# Antibody Fv swaps against a RelE/ParE family toxin

The target is a type II toxin-antitoxin system RelE/ParE family toxin.

Target sequence: MLLVRWRSEALDDLLGITTYIAQFDEMAALKVQARIEASVMSLVEHPFLGRPGRRAGTRELLAHPNYLVIYAVGPDTIEVTSVVHTRREYP

Starting Fv, with the heavy chain (HC) and light chain (LC) each numbered sequentially: VH: QVQLTESGPGLVAPSQSLSITCTVSGFSLTKAMVHWVRQPPGKGLEWLVVIWGADKSYYNSALKSRLSISKDNSKSQVFLKMNSLQTDDTAMYYCARLIVFGYWGQGTTLTVSS VL: DIELTQSPATLSVTPGDSVSLSCRASQSIIWFVHWYQQKSHESPRLLIKYAKHLASGIPSRFSGSGSGTDFTLSINSVETEDFGMYFCQQFSVKFATFGGGTKLEIK

Predicted structure:
Amino acid sequence: MLLVRWRSEALDDLLGITTYIAQFDEMAALKVQARIEASVMSLVEHPFLGRPGRRAGTRELLAHPNYLVIYAVGPDTIEVTSVVHTRREYP
Amino acid sequence: QVQLTESGPGLVAPSQSLSITCTVSGFSLTKAMVHWVRQPPGKGLEWLVVIWGADKSYYNSALKSRLSISKDNSKSQVFLKMNSLQTDDTAMYYCARLIVFGYWGQGTTLTVSS
Amino acid sequence: DIELTQSPATLSVTPGDSVSLSCRASQSIIWFVHWYQQKSHESPRLLIKYAKHLASGIPSRFSGSGSGTDFTLSINSVETEDFGMYFCQQFSVKFATFGGGTKLEIK
Repeated sequence: MLLVRWRSEALDDLLGITTYIAQFDEMAALKVQARIEASVMSLVEHPFLGRPGRRAGTRELLAHPNYLVIYAVGPDTIEVTSVVHTRREYP
Repeated sequence: QVQLTESGPGLVAPSQSLSITCTVSGFSLTKAMVHWVRQPPGKGLEWLVVIWGADKSYYNSALKSRLSISKDNSKSQVFLKMNSLQTDDTAMYYCARLIVFGYWGQGTTLTVSS
Repeated sequence: DIELTQSPATLSVTPGDSVSLSCRASQSIIWFVHWYQQKSHESPRLLIKYAKHLASGIPSRFSGSGSGTDFTLSINSVETEDFGMYFCQQFSVKFATFGGGTKLEIK
């Protein structure tokens, strides 16, 4: 049984994404937020669904066509470490 | 410069219908979600309904049979109707933008009394 | 449906005291607890969004924390202008749910 944990930086990322989109379309912002959240929750059942990340110990999940969730699988947790735009360079 | 302003009848008899209007400025209704929230005297906030898009809406299930929401994007107005009013519908009625913005109107008081 | 339970219902304090207000969700929520202040005869005012981010123009004596089911609004050194009602709010299947409120009043 894996628990999902969001690192503070990942919550800041999601706030930035939803705030930006809401300036143009509030329902679109809510839908993007919901899609990212649902994709992260799928990791409870499928922790290795994402591909290996660019940093050792991390994985990437394409949670939305424009957004990658960066996460790590621990013994009891899925830790979401960041949410990045697919066209943004990282790390 | 964003404003929401409610207007309504003030006093209505029991069993009648409420019709109140939210007039907005400083943003376009076509991309916004506008909520109605009420507050009985001395009590907390009760969410009623939201409207967005062309005519999408979602109602508080406990009140859905009595509520109707609509809007006119060209007039920047959102309309709330509530049927079969009772004395416990007496409240301040607010329209608001809640997602990330937190903009509220000043509210309009409805008193349901004989 | 997710319920938000705020405690205490009333908190009596002297200006200068530091206080914490609790909001507990019936199910785990990740980040969508928002806090509002409502002074007598006024509309609610957004204080904190996404559990911890101060809204524009809010004094730094206000802060928010918590995750999952337990969220806290803290006021460091209460000022006389801070007395009033405080509500937590989240988005869920209903697009909005409010807690019952905490009244902050002068002792």

All structures and binding effects here are computed estimates, untested by experiment.

## Trial 1: HC K31F and HC F101H

The predicted verdict on HC K31F with HC F101H is destabilizing for binding. In CDR-H1, HC F31 still touches target F24 and D25 and keeps the backbone hydrogen bond to E26, but lacks the lysine's salt bridge with D25. In CDR-H3, HC H101 retains target E26 and gives up A22, which HC V100 picks up. Either loss could matter, and the starting design remains the template.

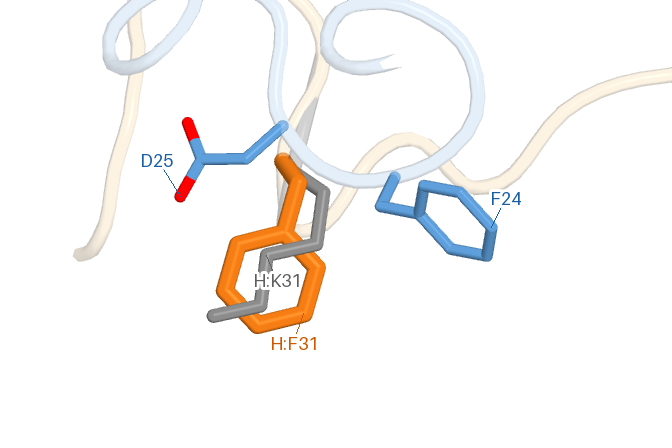
HC K31F beside target F24 and D25, with the old side chain gray, the new one orange and target residues blue. Here and below, any dashes link polar atoms that lie close in one sampled model; some don't hold up in repeat predictions, and the text doesn't count them.

## Trial 2: HC I99Y and HC V100L

Incorporating HC I99Y and HC V100L in CDR-H3 is predicted to boost affinity. Where HC I99 meets only target L30, the tyrosine lies against A29, L30 and Q33 and hydrogen bonds to Q33. HC V100 only grazes target T18, T19 and A22, whereas leucine settles against T18. The larger side chains plausibly fill spare room, although their contributions cannot be separated. Both swaps enter the template.

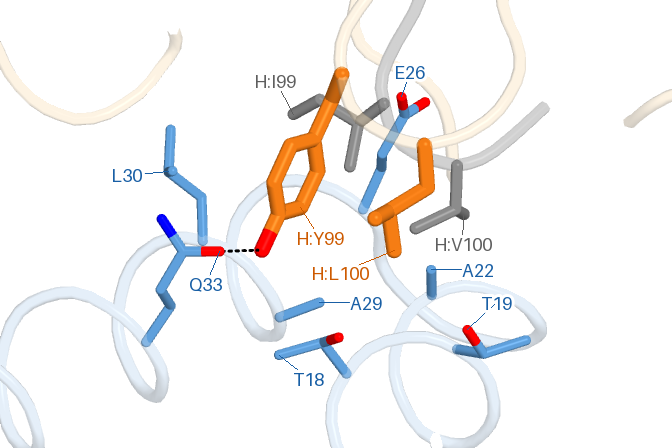
HC I99Y and HC V100L with target T18, A29, L30, Q33 and nearby residues.

## Trial 3: HC L100E

In the model, the HC L100E variant engages the target less strongly than the template does. Glutamate trades the leucine's contact with target T18 for a hydrogen bond to T19 and contact with A22, while LC Y50 loses target L14. The new bond may not repay the cost of partly burying a charge. HC L100 stays.

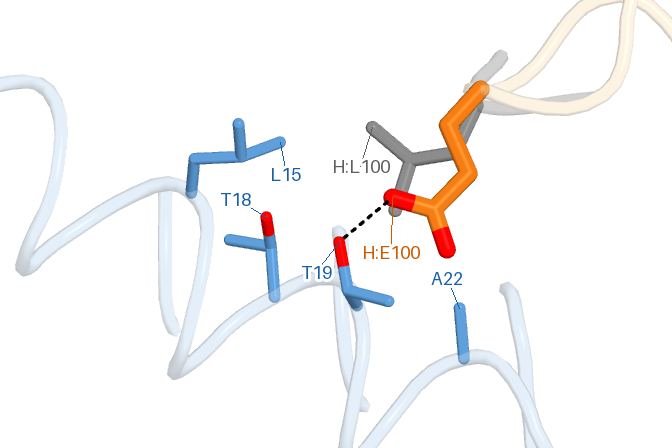
HC L100E with target L15, T18, T19 and A22.

## Trial 4: LC W31F

LC W31F, in CDR-L1, is computed to be stabilizing for binding. The tryptophan rests on target W6 and L11. Phenylalanine keeps both and adds L14, and neighboring LC I30 gains contact with target M41. The smaller ring seems to fit this hydrophobic patch more closely, and it joins the template.

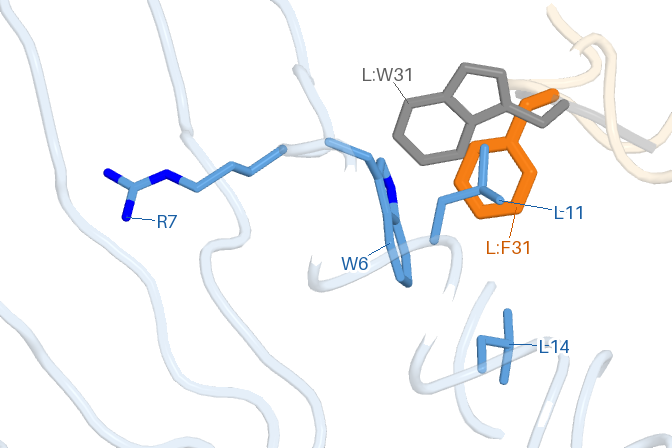
LC W31F with target W6, R7, L11 and L14.

## Trial 5: LC H53R

Introducing LC H53R in CDR-L2 is expected to raise affinity. In the template, the histidine touches only target L15. Arginine lies along both L11 and L15 and forms a salt bridge with D12. Its long hydrocarbon stem and positive tip likely suit a surface where leucines flank an acid. The swap is carried forward.

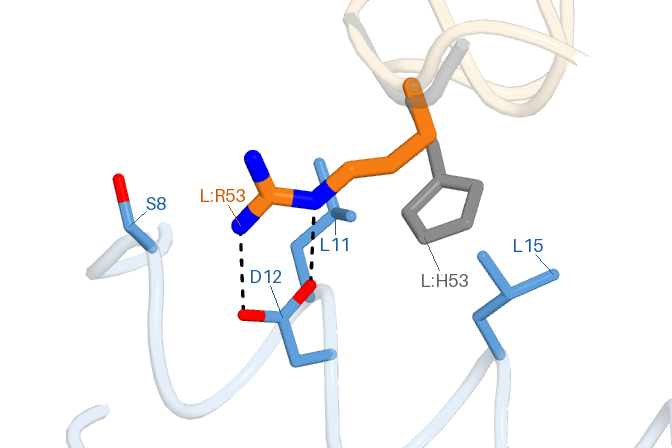
LC H53R with target S8, L11, D12 and L15.

## Trial 6: HC W52Y and LC F32K

The variant with HC W52Y and LC F32K is predicted to hold the target less tightly than the template. Either ring at HC 52, in CDR-H2, contacts target M27. In CDR-L1, LC F32 covers target L14, Q33 and E37, whereas lysine keeps only E37, forming a salt bridge there. Among other shifts, LC S92 loses its hydrogen bond to target E37, and HC K31 regains its salt bridge with target D25.

The added charge pairs apparently cannot replace the aromatic packing, though either swap may be responsible. Neither is kept.

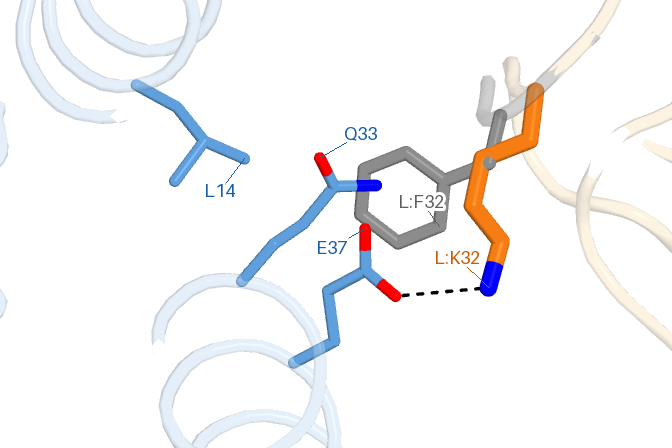
LC F32K with target L14, Q33 and E37.

## Trial 7: HC M33L

For HC M33L, in CDR-H1, the modeled verdict is weaker binding. Like methionine, leucine touches target E26, M27 and L30 and makes a backbone hydrogen bond to E26. The differences lie elsewhere: LC F95 loses target M27 and L30, and LC S92 loses its bond to target E37, although HC K31 and HC W52 gain contacts. Branched leucine may shift the fit where flexible methionine adapts. The template keeps HC M33.

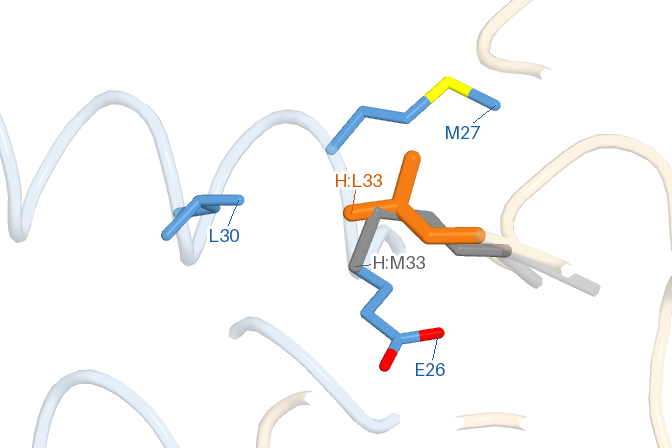
HC M33L with target E26, M27 and L30.

## Trial 8: HC K31S and LC F95T

Incorporating HC K31S and LC F95T is predicted to reduce affinity. HC S31 preserves the lysine's contact with target F24 and its backbone bond to E26. In CDR-L3, LC F95 rests on target M27 and L30, but threonine finds no lasting partner on the target. The bond from LC S92 to target E37 also goes, despite a few gains elsewhere. Losing the ring is the likelier cause, though it is not tested alone. Both swaps are dropped.

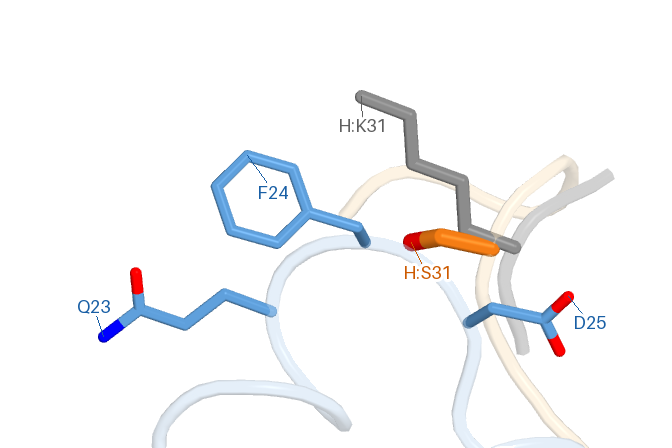
HC K31S with target Q23, F24 and D25.

## Trial 9: HC G53S

As modeled, the HC G53S variant binds less strongly than the template. Neither residue at this CDR-H2 position makes sustained contact with the target, so direct contacts do not explain the result. Glycine may allow a loop shape that serine disfavors. Elsewhere, HC K31 and HC W52 gain target contacts while LC S92 and LC F95 lose theirs. The glycine stays.

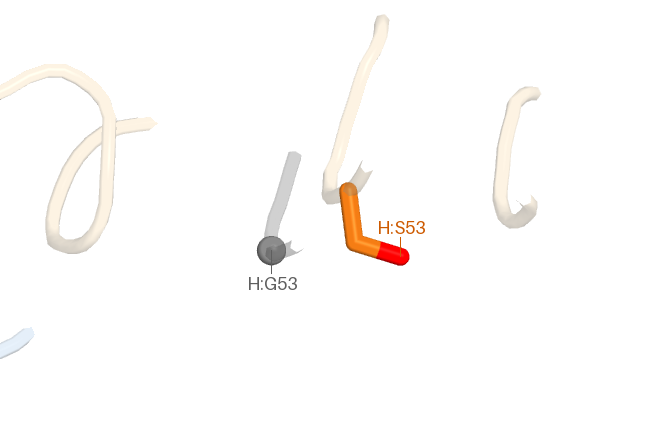
HC G53S, with the old binder laid onto the new pose and no target residue near enough to draw.

## Trial 10: HC R97Y

HC R97Y, in CDR-H3, is computed to be strongly destabilizing for binding. The arginine forms a salt bridge with target E26, which neutral tyrosine cannot reproduce. The variant cannot be placed reliably on the target, so its contacts are unknown, but the result suggests that this charge pair anchors the interface. HC R97 is retained.

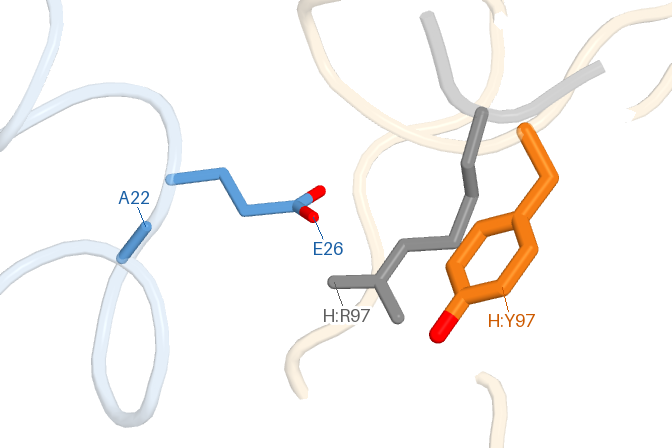
HC R97Y with target A22 and E26.

## Trial 11: LC Y50F

Introducing LC Y50F in CDR-L2 is expected to cut affinity sharply. The tyrosine contacts target L11, L14 and L15 and hydrogen bonds to T18 and Q33. Phenylalanine keeps only L15, and LC S92 loses its bond to target E37. Since only a hydroxyl is removed, its bonds probably also hold the ring against the leucines. The template is unchanged.

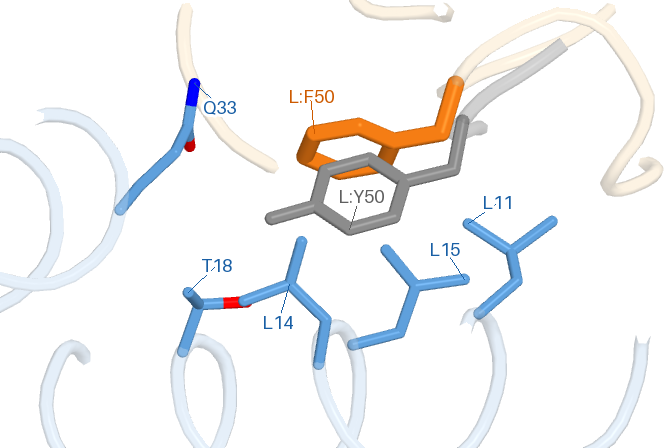
LC Y50F with target L11, L14, L15, T18 and Q33.

## Trial 12: HC W52L

The HC W52L variant is predicted to engage the target more weakly than the template. Both side chains touch target M27, so the contacts offer no clear explanation. The broad indole may cover the methionine better than a smaller side chain, which would also fit the tyrosine in trial 6. HC W52 stays.

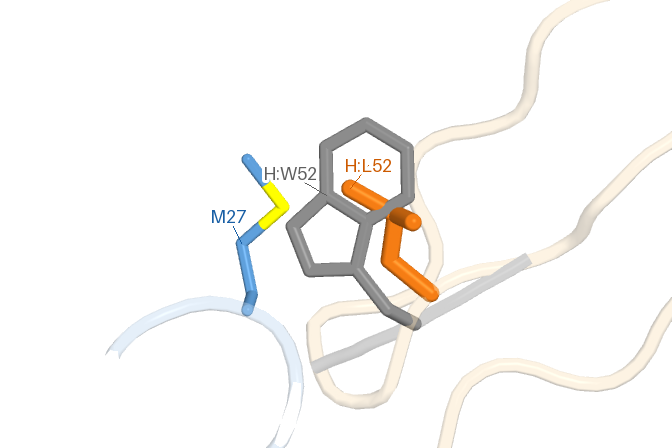
HC W52L with target M27.

## Trial 13: HC L100F

The computed verdict on HC L100F is a large loss of binding. Leucine touches only target T18, while phenylalanine also reaches A22, E26, A29 and L30. However, adjacent HC Y99 loses target A29 and Q33, including its hydrogen bond. The new ring appears to crowd its neighbor, so one residue's gains can cost the interface as a whole. The template keeps leucine.

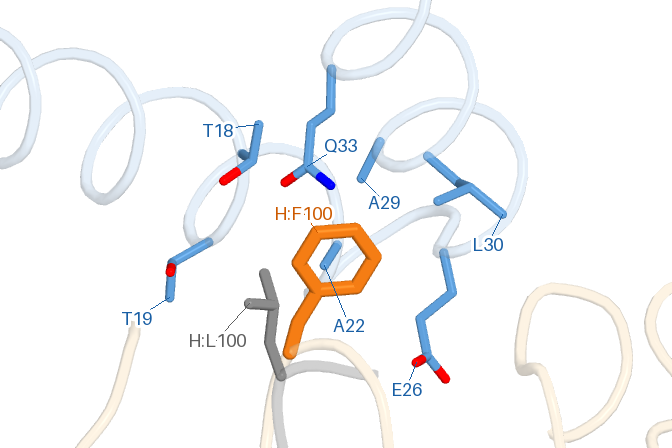
HC L100F with target T18, A22, E26, A29, L30 and nearby residues.

## Trial 14: HC M33L and LC F32N

Combining HC M33L with LC F32N is predicted to lower affinity greatly. HC L33 keeps target E26 and M27 but here loses L30. LC N32 hydrogen bonds to target Q33 and E37 in place of the ring's packing against L14, Q33 and E37. LC I30 also loses target W6, and LC Y50 loses target L11.

HC M33L alone does less harm in trial 7, which suggests that the asparagine adds to the damage, at least in this pairing. Neither swap is adopted.

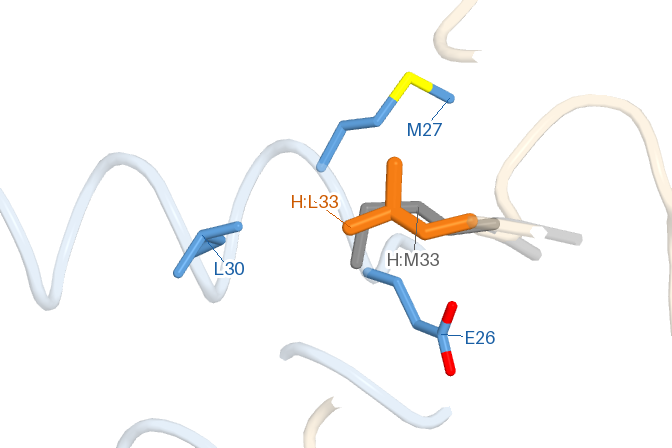
HC M33L, from the paired swap, with target E26, M27 and L30.

## Trial 15: LC F31L and LC S92Y

In the model, the variant with LC F31L and LC S92Y engages the target far less strongly than the template. LC F31 spans target W6, L11 and L14, but leucine reaches only L11. In CDR-L3, LC Y92 leans on target E37 without the serine's hydrogen bond. Either loss may contribute, and both swaps are discarded.

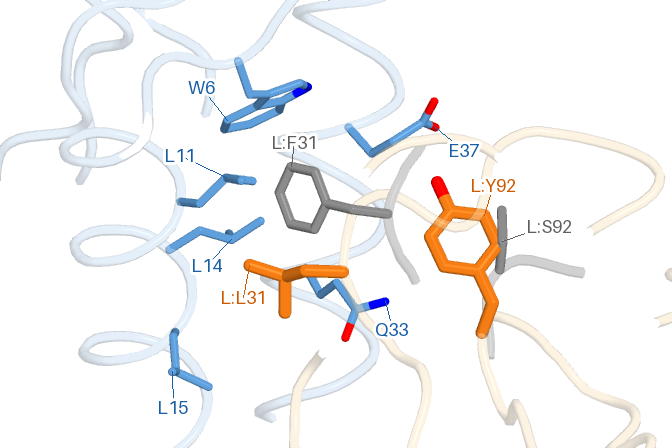
LC F31L and LC S92Y with target W6, L11, L14, E37 and nearby residues.

## Final design

The best design is the template as it stands after trial 5, carrying HC I99Y, HC V100L, LC W31F and LC H53R. It is predicted to bind far better than the starting Fv, and its interface is modeled with confidence.

Final sequence: VH: QVQLTESGPGLVAPSQSLSITCTVSGFSLTKAMVHWVRQPPGKGLEWLVVIWGADKSYYNSALKSRLSISKDNSKSQVFLKMNSLQTDDTAMYYCARLYLFGYWGQGTTLTVSS VL: DIELTQSPATLSVTPGDSVSLSCRASQSIIFFVHWYQQKSHESPRLLIKYAKRLASGIPSRFSGSGSGTDFTLSINSVETEDFGMYFCQQFSVKFATFGGGTKLEIK

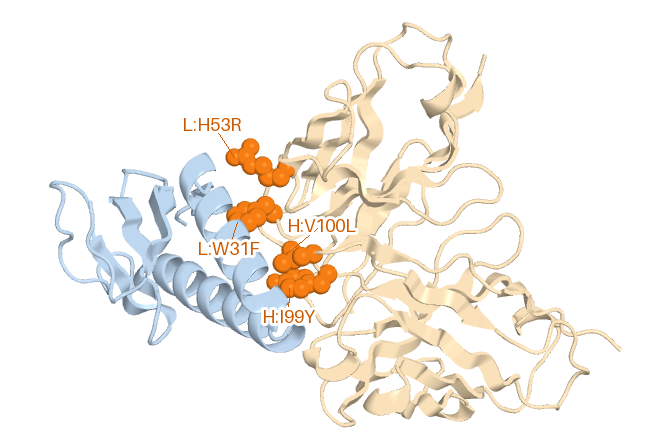
The final complex, with the target pale blue, the binder pale orange and side chains that differ from the start as orange spheres.

## What the predictions favor

On the hydrophobic patch of target W6, L11, L14 and L15, the predictions favor phenylalanine at LC 31 and LC 32 and tyrosine at LC 50, whose hydroxyl bonds to target T18 and Q33. Around target M27 and L30, they favor flexible HC M33 and aromatic HC W52, HC Y99 and LC F95. Target acids E26 and D12 pair with HC R97 and LC R53 respectively, while target E37 accepts a hydrogen bond from small LC S92.

Fit appears to matter more than bulk: leucine is preferred to phenylalanine or glutamate at HC 100, and glycine to serine at HC 53. Among single swaps, the largest predicted losses come from replacing HC R97, removing the LC Y50 hydroxyl and putting a ring at HC 100. Polar replacements for the rings at LC 32 and LC 95 also look worth avoiding, although that evidence comes only from paired swaps.